# Fitting a nanobody to the ribonuclease P protein

An aspartate sits on a loop just beyond a pair of phenylalanines, placing a negative charge beside an oily patch. It marks the site addressed here on the ribonuclease P protein component from the Bacteroidota/Chlorobiota group. All structures and binding effects below are computed, and however plausible, none has been measured.

Target: MILRGKDNFTRIFSEARPVYGKQIDMRYIFFDDPAEGFKIAFIAGKKTGKAARRNRIKRLMREAYRLNRHNLEKSVAESGVGFHGALIARRSDTSYKTVEQDIIKLLDRAAKDPILAGAGQ

Starting nanobody: DVQLVESGGGLVQPGGSLRLSCAASESSISKSYIAWYRQGPGEQRELVAVINREGKPNYADSVKGRFTISRDNAKNMVYLLMSNLRPEDTAVYYCNRLDAGPWGQGTQVTVSS

Structure prediction before any mutation:
């Protein structure tokens, strides 16, 4: 699920408060209307490196997300809200293990956001 | 679309209580998530409490056990009862829907001896 549209990027970067990992940040917005769906983007800006390095860090983030996404996606679905988020690399010179550790913590933090139902579940 | 209006703030001593109100005038909020946020001096706005469409509350860790969010759908109102207030709770408090447009003016809560 890929974040799209100019309005969604504008709101994520202007309105969403960042949640910081060691080398990966996360930003997200909840929507009252579940028809907004679940969307997440993987972002590496040009200052993190050349195209090959940016593509590598995006691939590492996608893989770490794929392996660790279940609790967040379930919590959002059970809460009946929409969710648009971005995982944003600050560096591209890092290991998969470091990326995955950050992603696990960021997704866990998001899944425990008070907006989501299912505390203690 | 419809802006929510906050009220009930004031100056209170540590340990005191206040009840904030969130009113909507023209659109029903009975089928919406409504959340309270706060913004302290030099701080970014942070979520404090949320109440879902069925009336189930959730809270930020910093206020659990001290704050109670509730809704009265017949009056089209949401409330935040704040108990055992601390100086750290000093902020402008806002209520809003999750994806709502502009923020209201908020209501100031000041906790000071």

Numbering runs sequentially along each chain and follows no antibody scheme. That aspartate is the target's D32. Each round makes a mutation in the working design, the best nanobody so far, and is judged against it.

## Round 1: R53->L

The binder's R53, in CDR2, forms a salt bridge with target D32 and hydrogen bonds to the backbone of D32 and G80. Is the R53->L variant expected to bind more strongly?

Prediction: No, it appears to bind far more weakly, and the model finds no reliable placement for it. Leucine offers neither charge nor side-chain hydrogen bonds, which these polar partners probably need. R53 stays.

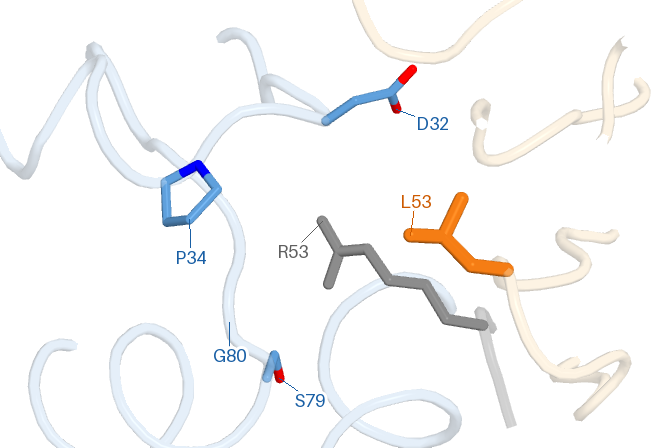
R53->L near target D32, S79 and G80, with the old side chain gray, the new one orange and the target's residues blue. Dashes in these pictures mark polar contacts in a single prediction; the description keeps to bonds found in a majority of the models.

## Round 2: L98->W

In CDR3, the binder's L98 nestles against target F30, F31, D32, V81 and I115. Is there any binding benefit from L98->W?

Prediction: None. It is a severe liability, and the modelled complex becomes uncertain. Tryptophan is hydrophobic too, but its double ring is probably too bulky for this space. L98 is kept.

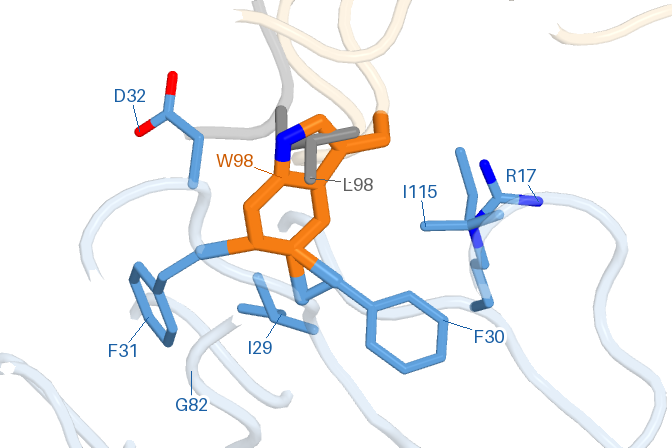
L98->W with target F30, F31, D32 and I115.

## Round 3: L98->I

The same leucine lies between the target's phenylalanines and its V81 and I115. Is this binder improved by L98->I?

Prediction: It appears not; little changes. Isoleucine keeps target F31, D32 and I115 but loses F30 and V81, while the binder's Y33 picks up I115. A nonpolar side chain of the same size seems an adequate substitute, but the working design retains leucine.

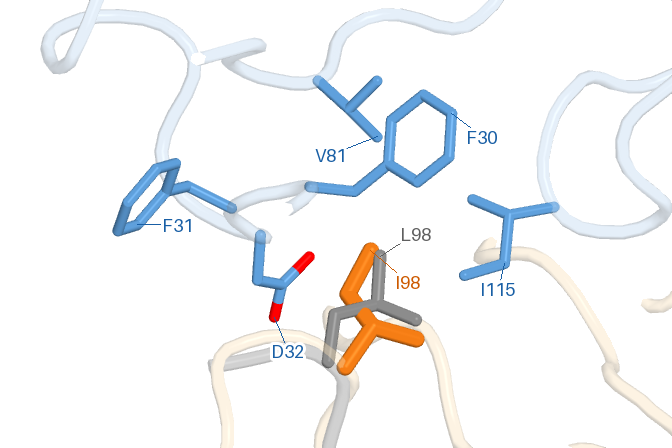
L98->I with target F30, F31, D32, V81 and I115.

## Round 4: Y33->Q

The binder's Y33, in CDR1, hydrogen bonds through its backbone to target D32. It also bonds to the backbone of target S79 and leans on V81. Would Y33->Q strengthen the binder's grip?

Prediction: No, the modelled grip weakens sharply, with no dependable binding arrangement. Glutamine can form hydrogen bonds, but it lacks the broad, rigid ring that likely helps tyrosine cover this surface. Y33 remains.

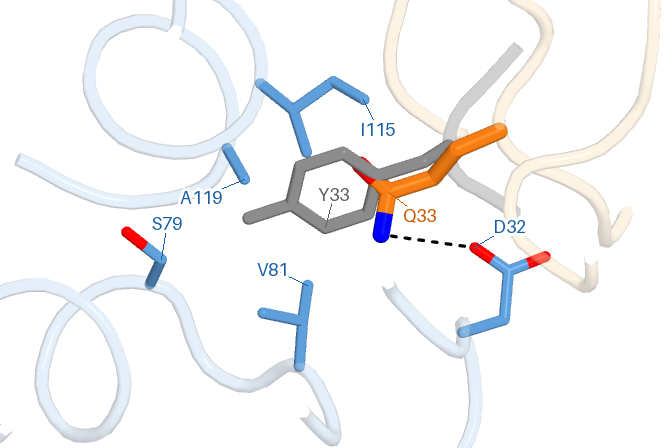
Y33->Q with target D32, S79, V81 and I115.

## Round 5: L98->Y

The binder's L98 occupies the largely nonpolar patch around target F30, F31, V81 and I115. Is binding gained or reduced with L98->Y?

Prediction: Greatly reduced, and the variant cannot be placed with confidence. Neighboring phenylalanines might seem to invite another ring, but as with tryptophan, the likely trouble is size and shape. Leucine stays.

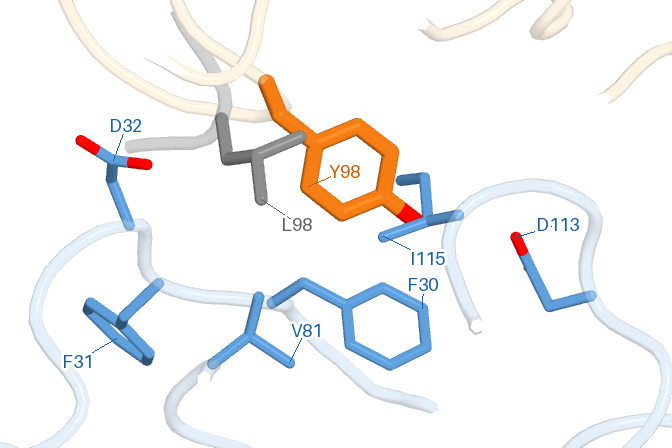
L98->Y, laid onto the earlier design's pose, with target F30, F31, V81 and I115.

## Round 6: V50->W

The binder's V50, in CDR2, rests against target I115. Is the V50->W variant expected to bind more strongly?

Prediction: No, it appears to bind much more weakly, with no trustworthy model of the complex. Valine probably fits a narrow gap, where tryptophan would push the proteins apart. V50 is retained.

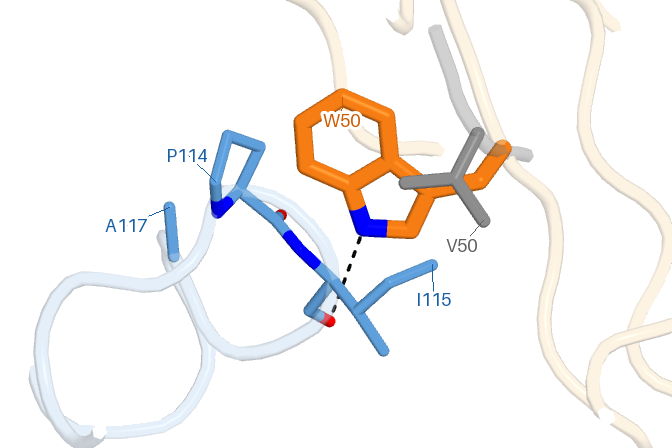
V50->W with target P114, I115 and A117.

## Round 7: G101->R

The binder's G101, in CDR3, makes no lasting contact with the target. Is there any binding benefit from G101->R?

Prediction: Yes, a predicted benefit. The arginine lies against E15, on a target helix, and forms a salt bridge with it. Its length and positive charge seem to extend the interface to a partner glycine cannot reach. R101 joins the working design.

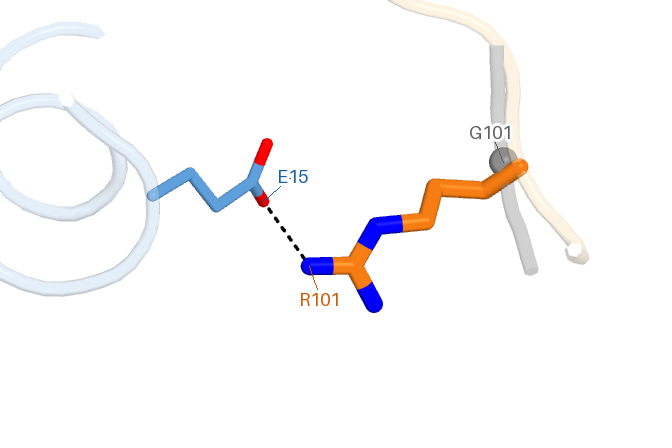
G101->R with target E15.

## Round 8: L98->Q

With R101 in place, the binder's L98 still touches target F30, F31, D32, V81 and I115. Is this binder improved by L98->Q?

Prediction: It appears not; binding worsens badly and the docking becomes unreliable. Glutamine is close to leucine in size, so polarity is the likelier problem: burying an amide among oily side chains is costly. L98 stays.

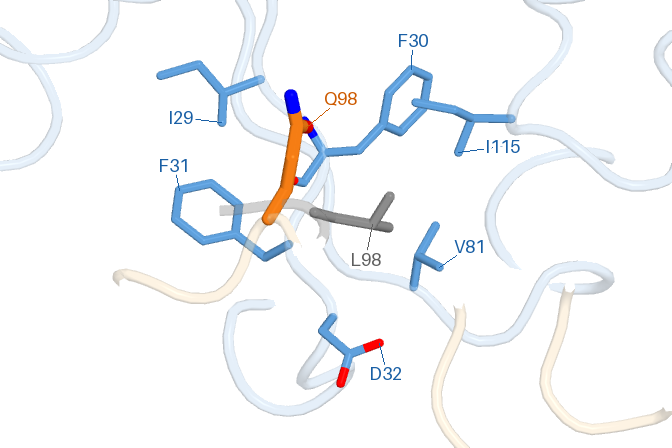
L98->Q, laid onto the earlier design's pose, with target F30, F31, V81 and I115.

## Round 9: L98->Y

Tyrosine is tried again, now in the design carrying R101, in place of the leucine that meets the target's phenylalanines. Would L98->Y strengthen the grip here?

Prediction: No, it greatly weakens the modelled grip, again without a credible placement. An added salt bridge elsewhere apparently cannot offset a poor fit in this patch. Leucine is kept.

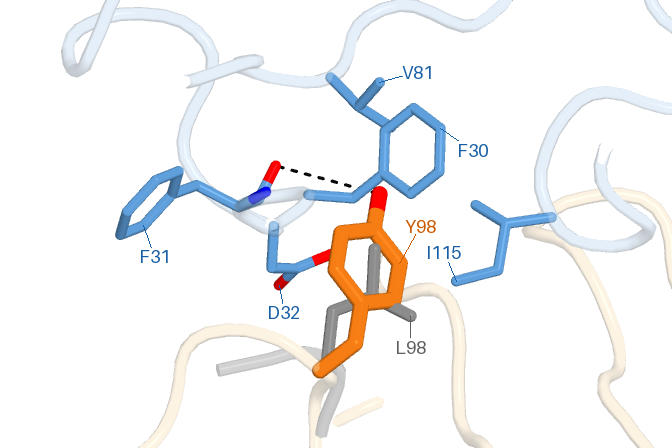
L98->Y with target F30, F31, D32, V81 and I115.

## Round 10: R53->S

The binder's R53 pairs with the charge of target D32 and bonds to the backbone of D32 and G80. Is binding gained or reduced with R53->S?

Prediction: Heavily reduced. Serine makes no consistent target contact, and the binder's D99 loses a hydrogen bond to the D32 backbone, although binder V50 gains contact with target P114. Together with the leucine result, this suggests the position needs arginine's reach and charge, beyond mere polarity. R53 remains.

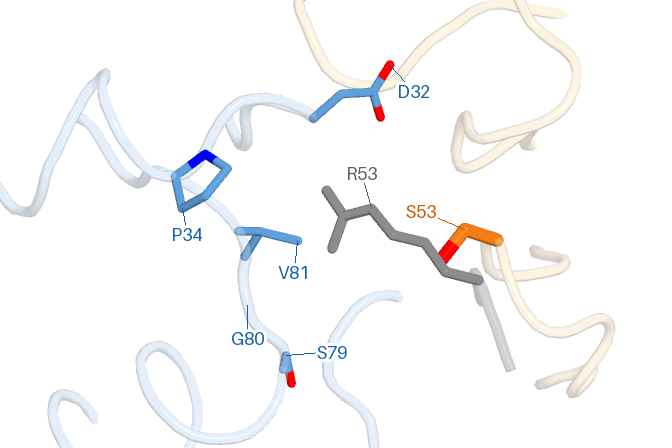
R53->S with target D32, S79, G80 and V81.

## Round 11: Y33->R

In the working design, the binder's Y33 bonds to target D32 and S79 and lies against both V81 and I115. Is the Y33->R variant expected to bind more strongly?

Prediction: No, it appears to bind more weakly. Arginine forms a salt bridge with target D32, bonds to the backbone of D32, S79, G80 and Q121, and keeps V81, but gives up I115. Its binder neighbors suffer too: S32 loses its bond to target D32, R53 its bond to G80, and L98 its contact with V81. The new links probably fail to repay that disruption, so Y33 stays.

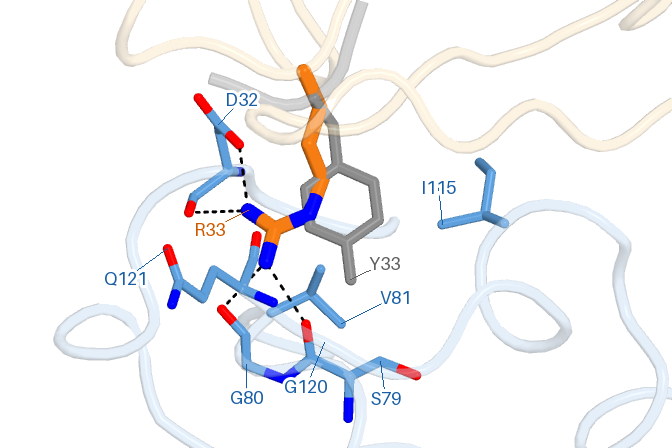
Y33->R with target D32, S79, G80, V81, I115 and Q121.

## Round 12: S32->K

The binder's S32, in CDR1, hydrogen bonds to the target's D32. Is there any binding benefit from S32->K?

Prediction: No real benefit or harm is expected. Lysine only grazes D32, forming no salt bridge, while binder V50 gains contact with target P114. The serine's bond seems dispensable, and a nearby opposite charge does not guarantee pairing. The working design keeps S32.

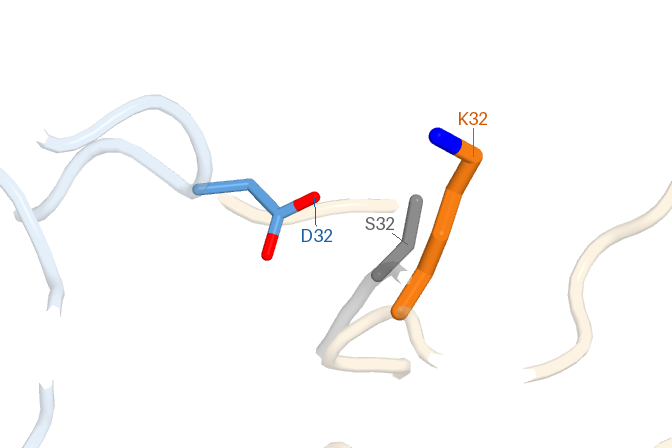
S32->K with target D32.

## Round 13: N58->G

The binder's N58, in CDR2, sits against target P114 and hydrogen bonds to its backbone. Is this binder improved by N58->G?

Prediction: It appears so. Glycine only brushes target P114 and A117, and binder V50 now reaches P114. These contacts do not explain the gain, since V50 does the same in rounds 10 and 12 without benefit. Removing the side chain may relieve crowding or free the backbone to settle. G58 is carried forward alongside R101.

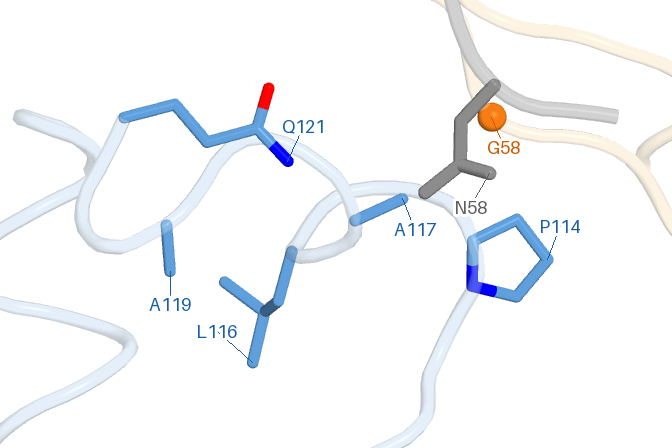
N58->G with target P114, L116, A117 and Q121.

## Round 14: Y33->H

The binder's Y33 now lies against target S79, V81 and I115, while still bonding to D32 and the S79 backbone. Would Y33->H strengthen the grip?

Prediction: No, it weakens the modelled grip. Histidine preserves those bonds and the V81 contact, and adds a bond to D32, but no longer presses against S79 or I115. The smaller, more polar ring probably covers too little surface. Tyrosine is retained.

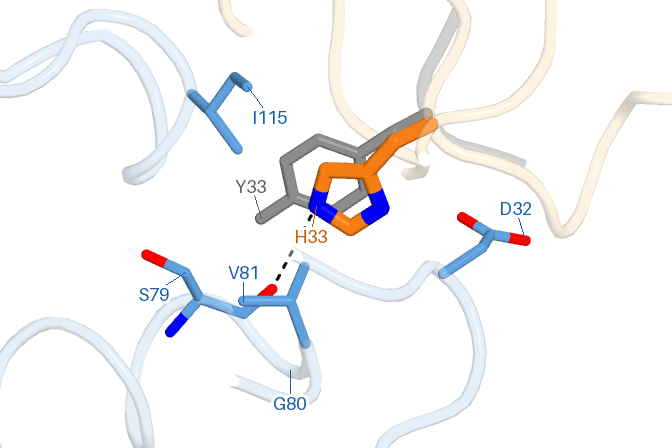
Y33->H with target D32, S79, V81 and I115.

## Round 15: Y59->E

The binder's Y59, in CDR2, makes only glancing contact with target P114. Is binding gained or reduced with Y59->E?

Prediction: Neither; it is essentially unchanged. Glutamate skims P114 just as lightly, suggesting that this side chain is too peripheral to matter much. Y59 stays.

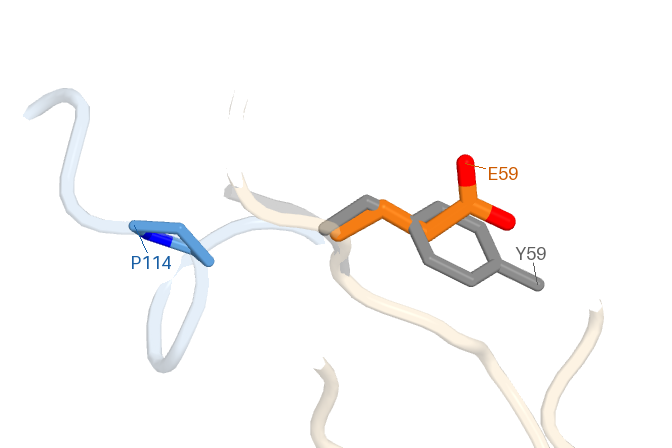
Y59->E with target P114.

## Round 16: Y33->I

The binder's Y33 combines hydrogen bonds to target D32 and S79 with nonpolar contact at V81 and I115. Is the Y33->I variant expected to bind more strongly?

Prediction: No, it appears to bind far more weakly. Only the bond from its own backbone to target D32 survives. Binder S32 also loses its bond to D32, though binder D99 gains a salt bridge with target R11. Isoleucine seems too short to span the site, and its side chain cannot bond to S79. Y33 is kept.

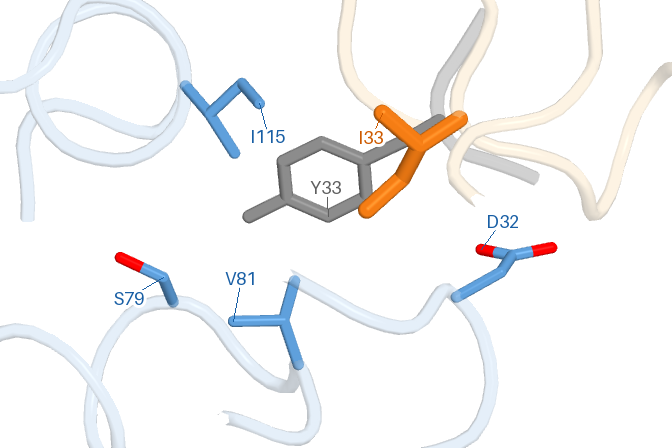
Y33->I with target D32, S79, V81 and I115.

## Round 17: G58->S

The binder's G58 lightly touches target P114 and A117. Is there any binding benefit from G58->S?

Prediction: None. It is a predicted liability. Serine restores the contact with P114 and the backbone hydrogen bond that asparagine made, yet both residues trail glycine. The close approach or flexibility of glycine may be worth more than that bond. G58 stays.

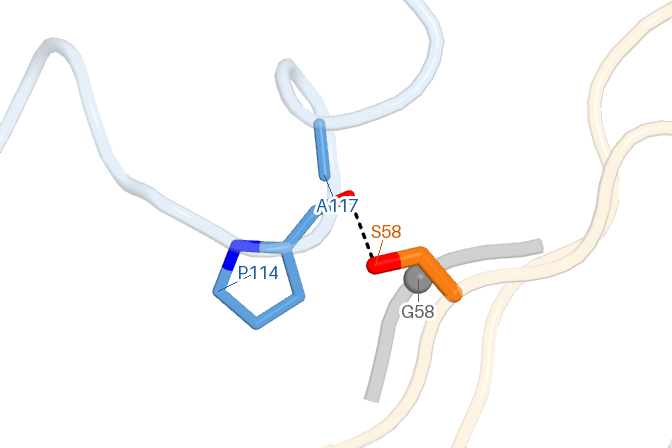
G58->S with target P114 and A117.

## Which design comes out best?

The best design carries G101->R and N58->G. It is predicted to bind far better than the starting nanobody, and its interface is modelled with confidence.

Final nanobody: DVQLVESGGGLVQPGGSLRLSCAASESSISKSYIAWYRQGPGEQRELVAVINREGKPGYADSVKGRFTISRDNAKNMVYLLMSNLRPEDTAVYYCNRLDARPWGQGTQVTVSS

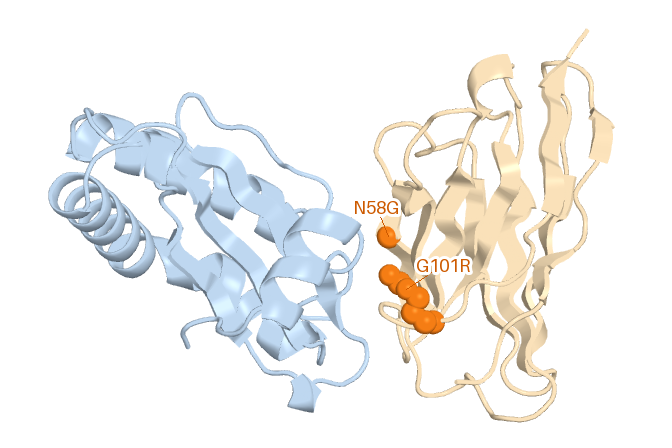
The whole final complex, with the target pale blue, the binder pale orange and the side chains that differ from the start as orange spheres.

## What does this target want from a binder?

The predictions favor an interface carried by binder positions 33, 53 and 98. At 53, they favor arginine, which reaches both the charge of target D32 and the nearby backbone. At 33, they favor tyrosine, which bonds to target S79 while covering V81 and I115. At 98, they favor a medium aliphatic side chain, leucine or isoleucine, against target F31 and I115.

Around that core, the models prefer compact valine at 50 and glycine at 58, beside the target's P114 loop. They also favor arginine at 101 to pair with target E15, even though it lies near the like charge of target R11. Binder positions 32 and 59 each tolerate the one substitution tried.

The predictions argue against large rings at 50 or 98, a polar amide at 98, and short, uncharged replacements at 53. They also discourage trading the tyrosine at 33 or the glycine at 58 for extra polar contacts, because on this surface good fit appears to count for more than an added hydrogen bond.